Q: What surface does this binder cover?

A: It lies across a largely hydrophobic patch of strands and a neighbouring helix, edged with charged side chains, on a glycosyltransferase subfamily 4-like N-terminal domain-containing protein from Epsilonproteobacteria. All structures and binding changes here are computed predictions, not experimental observations.

Q: The target sequence is: MKIKIAYINVMDAYSGGEIVLQRLIRGLDKSKFDVYVYTKNTKFVETLKCNECKLIVFDTQYQMKLQRGLKALLKALKLFVISGKKVYNMKKEKINLIHSNSLTSNIYFAFWAKLFGIKFIAHSHEIREGFIFKLLHKYVALCSDKIIVVSNAVKKNWIDHGVNEKLIEVVYNGVDDDFF

The starting 94-residue minibinder is: GDDDDDARRRPLTPEDRARYEELTGEPPPPVLDDPDTRDLSAEELEELYDIQLRYDEGSDEGLSPERLAARKADRLVDLLFRAHKVAARAAQLA

Predicted starting complex, target first:
């Protein structure tokens, strides 16, 4: 029986993180993994090159930046509830594993994965500083079964925010930071 | 680990034991661990992970249904992580 994995890509950009995700998806052994891809990103879909993948189009635009105020709070709460409905549907589809490819998707999806008993892997591509991100990193770590980071610098960022090193693993993306 | 009183381990087959030694340069320890894989190709790394999985699954025999389900759920995370490491290794050569 194949392992059902859901890849969540909520970002609109098509950059290093999305290219890395596509490489990971293409590199998976499809005899062992049944791959579901959840995204709204048209360029990501058009360039994925995975005939065996099941594409699930999101109907929802996610925030890329933190904002303040009552209107922003209400929008975030709405997105959080919508994300819970999406994870519930993943549970109904018998998804075994969620791979979430950004801090934004980690924030909105990790709690629901934990609540519904789906294993959750948070993939982190970037360094975030400040007290709010320290709290968000701790929150994501509490909800996640593993955190995959693209470099030792990103790993250090999570550790500096109080996350247990044993939860964090470095998986280099094939575009080696050593070339920069 | 030590809290698996019901677990039974099956030794590696002679084929798997020999292949493990070829891949790592050392005979397999009594309890398989995380050997240095930096020199392995993506295909060799996948072979090593397959050996480790067969060894780990050998300890499933005799577990209660609840412990088996928990073990299998945790194994899914390791399986995906290992698959991502193989894919990343392959991309480094491409």

How do they meet?

A: Mostly through the binder's fourth helix, where the edits fall. Each step is compared with the baseline, the best design so far.

Q: What does Ala73→Glu do?

A: It is predicted to strengthen binding and joins the baseline. Alanine only grazes target Lys119, whereas glutamate rests against it. The longer reach and opposite charge probably help, although no salt bridge is modelled.

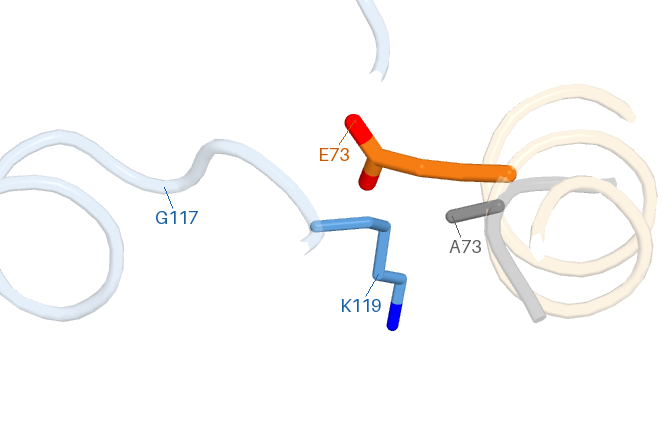
Ala73→Glu, with the old side chain gray, the new one orange, and target Gly117 and Lys119 blue. In every panel, a dashed line is a polar contact in that particular model; a bond that most other predictions lack is treated as absent in the text.

Q: And Leu80→Arg + Gln92→Glu?

A: The predicted effect is strongly negative, so both are dropped. Binder Leu80 sits among target Ile5, Leu28, Phe33, Leu97 and Ile121, while Gln92 meets target Val175. The variant cannot be placed reliably. Burying a charge in that greasy pocket is a likely cause, but the edits are not separated.

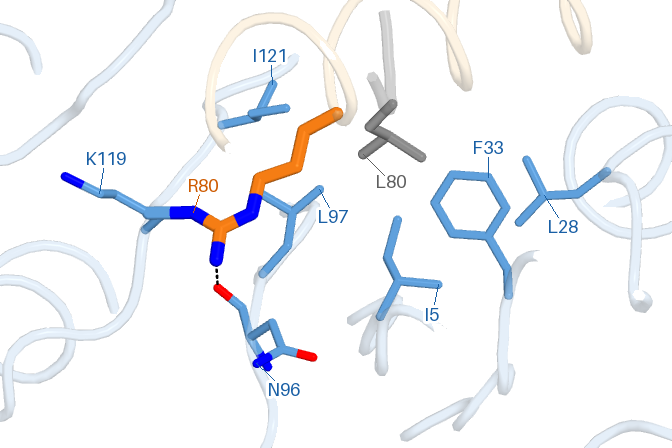
Leu80→Arg among target Ile5, Leu28, Phe33, Leu97 and Ile121.

Q: What about Leu79→Val?

A: It is predicted to bind worse, and leucine stays. Leucine leans on target Ile3; valine, apparently too short, merely brushes target Ile3 and Phe33.

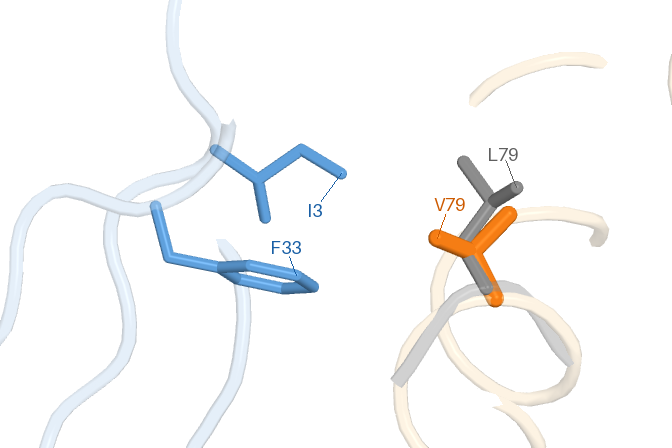
Leu79→Val beside target Ile3 and Phe33.

Q: How does His84→Tyr fare?

A: The design is more likely to bind, by the model, and becomes the baseline. Histidine hydrogen-bonds to target Tyr7 and touches Leu24 and His99. Tyrosine hydrogen-bonds to both Tyr7 and His99, keeps Leu24 and reaches target Leu28 and Ile148, so a ring with a polar tip seems to suit this mixed site.

The pose also shifts, which may contribute. Binder Lys85 gains a salt bridge to target Glu169, binder Phe81 trades target Val171 for Lys146, and binder Leu80 loses target Leu28.

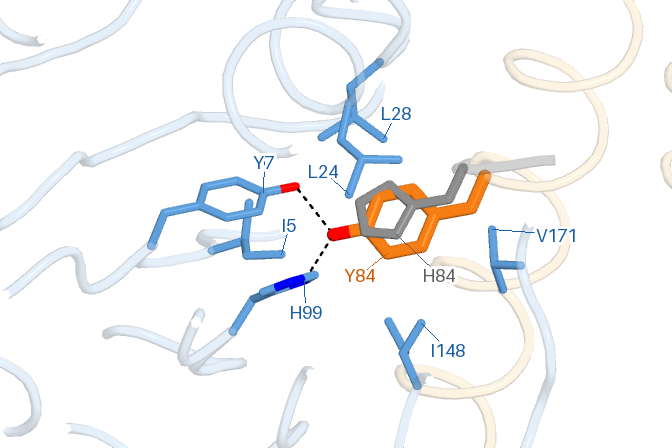
His84→Tyr with target Tyr7, Leu24, Leu28, His99 and Ile148.

Q: What follows from Tyr84→Leu?

A: It is predicted to weaken binding greatly, so tyrosine remains. Leucine cannot make the hydrogen bonds to target Tyr7 and His99, which may matter in this baseline, but no dependable pose emerges to show its contacts.

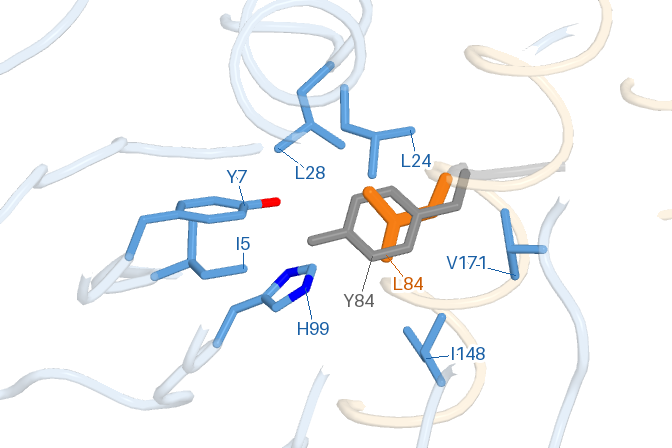
Tyr84→Leu with target Tyr7, Leu24, His99 and Ile148.

Q: And Val77→Tyr + Leu80→Phe?

A: This pair is far less likely to bind, by the model, and is discarded. Binder Val77 fits against target Lys119, Ile121 and Lys146, next to the pocket holding binder Leu80. The variant's placement is uncertain. Larger rings may crowd these sites, though either edit could be responsible.

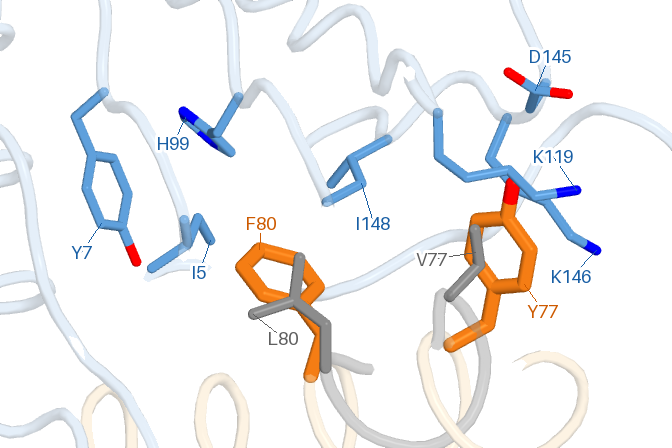
Val77→Tyr + Leu80→Phe near target Ile5, Tyr7, His99, Lys119 and Lys146.

Q: What does Phe81→Ile change?

A: The predicted effect is positive, and the edit is kept. Isoleucine retains the ring's contacts with target Lys146, Ile148 and Glu169 while giving up Ile121. Binder Leu80 regains target Leu28, and binder Lys85 settles against Glu169, so the smaller side chain may let the helix seat better. In exchange, binder Asp50 loses its salt bridge to target Lys32, and binder Glu73 and Leu79 ease away from target Lys119 and Ile3, respectively.

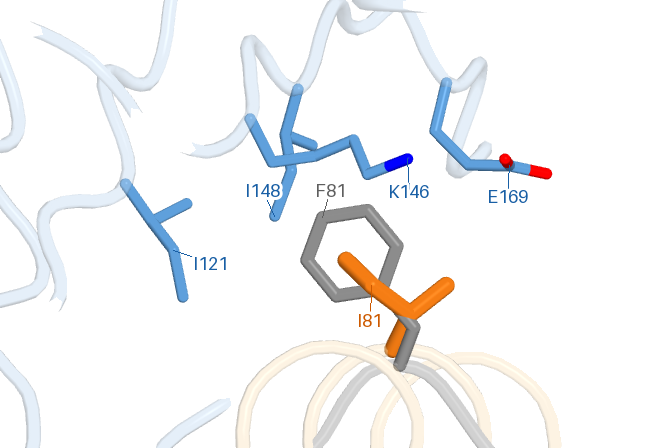
Phe81→Ile with target Ile121, Lys146, Ile148 and Glu169.

Q: How about Leu76→Arg + Ala87→Ile?

A: The design is predicted to bind better, and both edits carry forward. Arginine keeps leucine's contacts with target Ile3, Asn96 and Leu97, plausibly through its hydrocarbon stem. Where alanine meets only target Gly27, isoleucine also reaches Arg23, Leu24 and Leu28. Binder Ala91 gains target Arg23, while binder Lys85 lies less snugly against target Glu169. Fuller coverage of the target helix could explain the gain, but neither edit is tested alone.

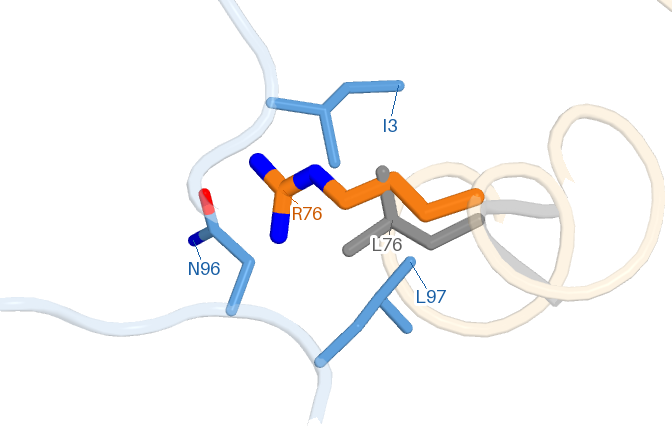
Leu76→Arg beside target Ile3, Asn96 and Leu97.

Q: What happens with Lys85→Leu?

A: It is predicted to weaken binding sharply, and the baseline stands. Lysine forms a salt bridge with target Glu169 and lies against Val171. Leucine cannot pair with that charge, which may be why the variant finds no convincing position.

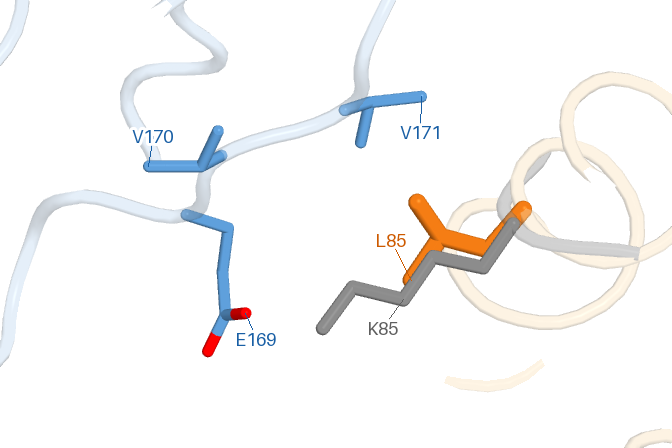
Lys85→Leu, laid onto the earlier design's pose, with target Glu169, Val170 and Val171.

Q: And Glu73→Phe + Lys85→Arg?

A: The predicted effect is negative, so neither is kept. Phenylalanine presses on target Lys119, which glutamate now only skims. Arginine preserves the salt bridge to target Glu169 and the Val171 contact, adding a hydrogen bond to the target's Val170 backbone. However, binder Arg76 loses target Leu97, and binder Ile81 loses Glu169. Those losses may outweigh the gains, but the contacts give no clear explanation.

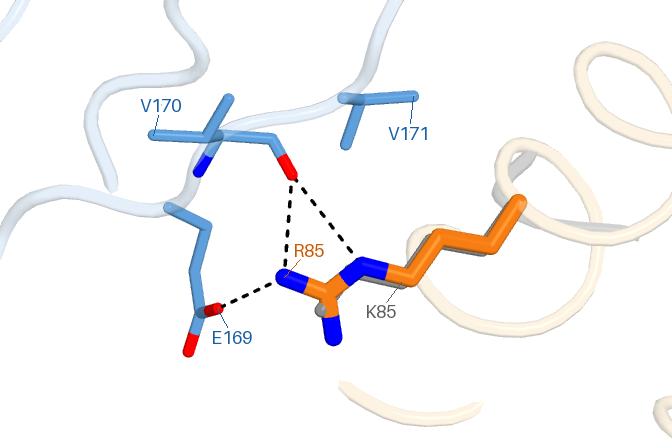
Lys85→Arg with target Glu169, Val170 and Val171.

Q: What does Gln92→Phe do?

A: It is predicted to bind much worse and is set aside. Glutamine hardly reaches target Tyr172, whereas phenylalanine lies against target Val20, Arg23, Leu24 and Asn173. Meanwhile, binder Ile87 and Ala91 both lose Arg23. The ring may win its contacts at its neighbours' expense, though the size of the drop is not obvious from this.

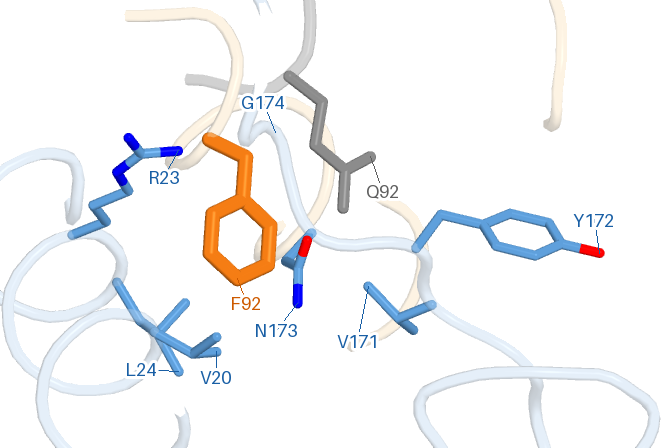
Gln92→Phe, with the old binder laid onto the new pose, near target Val20, Arg23, Leu24, Tyr172 and Asn173.

Q: How does Leu79→Ala + Ile87→Phe fare?

A: It is less likely to bind, by the model, and is not adopted. At position 79, both side chains only graze target Ile3 and Phe33. Phenylalanine at 87 keeps target Arg23 and Gly27 but loses Leu24 and Leu28, suggesting a poorer fit, though the alanine may also cost something. Elsewhere, binder Glu73 and Ala83 gain target Lys119 and Phe33, while binder Val77 and Ala91 lose target Lys146 and Arg23, respectively.

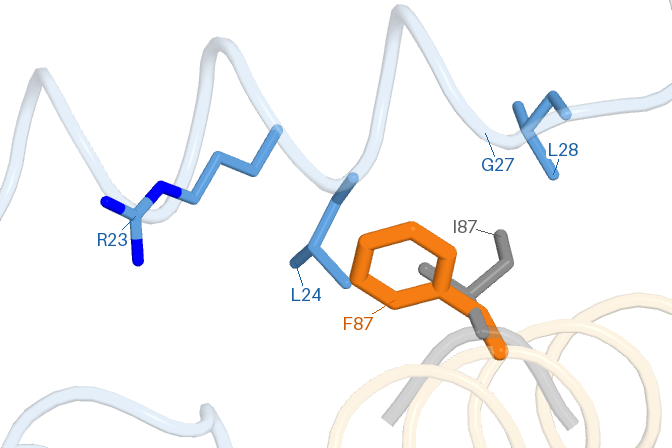
Ile87→Phe with target Arg23, Leu24, Gly27 and Leu28.

Q: What about Leu79→Phe?

A: The predicted effect is large and negative, so leucine stays. The ring swaps faint contacts with target Ile3 and Phe33 for a firmer one with Lys32. Binder Arg76, Ile81 and Ile87 lose target Leu97, Ile148 and Arg23, respectively, suggesting that bulk here disturbs the fit along the helix.

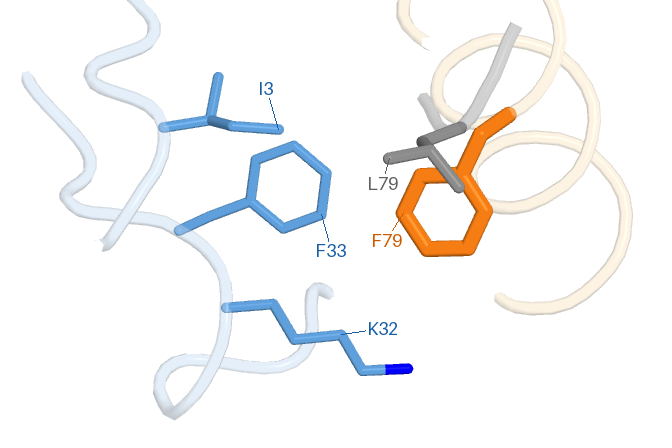
Leu79→Phe beside target Ile3, Lys32 and Phe33.

Q: What does Tyr84→Leu do on the current baseline?

A: Predicted binding is essentially unchanged, and tyrosine is retained. Leucine keeps only target Leu24, losing Ile148 and the hydrogen bonds to Tyr7 and His99. Binder Leu79 and Ala83 gain target Ile3 and Phe33, while binder Ile81 loses target Lys146, and binder Ile87 and Ala91 lose target Arg23.

The same edit carries a heavy predicted cost in the earlier step. The intervening edits at 76, 81 and 87 may make the interface less dependent on tyrosine.

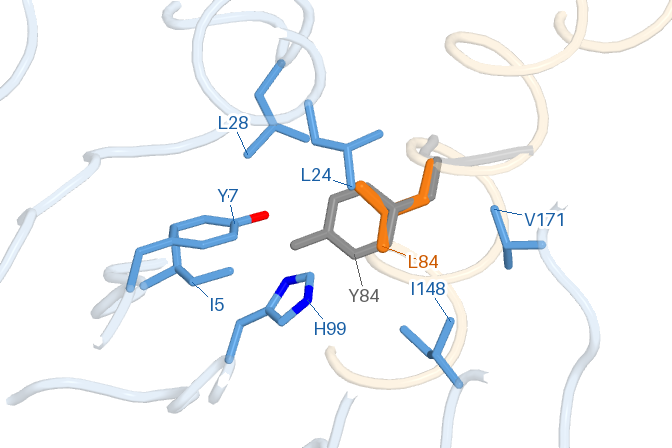
Tyr84→Leu among target Tyr7, Leu24, His99 and Ile148.

Q: And Leu80→Gln + Ala91→Tyr?

A: The pair is predicted to weaken binding severely and is dropped. Binder Leu80 fills its hydrophobic pocket and Ala91 touches target Arg23, but the variant has no trustworthy pose. A polar amide probably suits that pocket poorly, although tyrosine's bulk could also contribute.

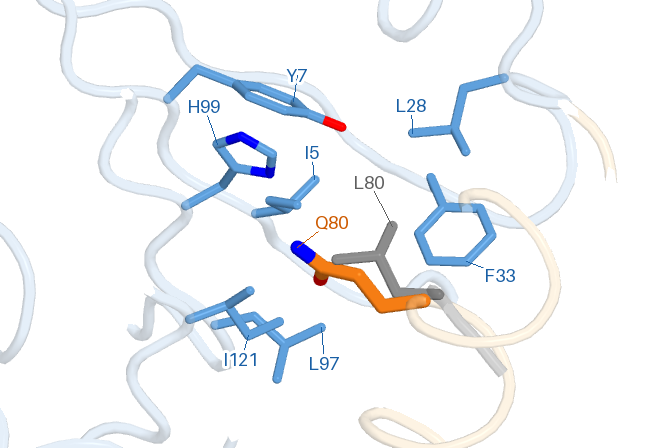
Leu80→Gln, laid onto the earlier design's pose, with target Ile5, Leu28, Phe33, Leu97 and Ile121.

Q: Which design is best overall?

A: The one carrying Ala73→Glu + Leu76→Arg + Phe81→Ile + His84→Tyr + Ala87→Ile. It is predicted to bind far better than the start, with a confidently modelled interface.

Its sequence is: GDDDDDARRRPLTPEDRARYEELTGEPPPPVLDDPDTRDLSAEELEELYDIQLRYDEGSDEGLSPERLAARKEDRRVDLLIRAYKVIARAAQLA

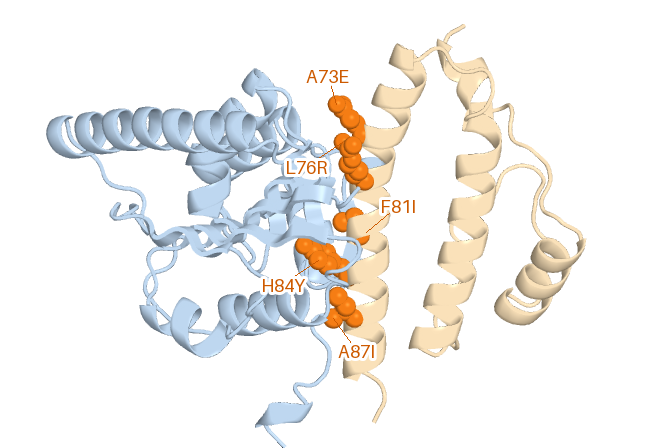
The final complex, with the target pale blue, the binder pale orange and the side chains that differ from the start as orange spheres.

Q: What does this target want from a binder?

A: The predictions favor a helix with a closely fitting aliphatic core: Leu80 in the pocket around target Ile5 and Phe33, Val77 and Ile81 on the strands, and Ile87 against the target helix. Binder Tyr84 adds hydrogen bonds to target Tyr7 and His99, although leucine does about as well in the final background. At the edges, they favor binder Asp74 and Lys85 pairing with target Lys119 and Glu169, and accommodate binder Arg76 along target Ile3.

They disfavor an uncharged leucine at binder position 85, phenylalanine at 92, and valine or phenylalanine at 79. Charged, polar or aromatic replacements for Leu80 also look best avoided, though that evidence comes only from paired edits.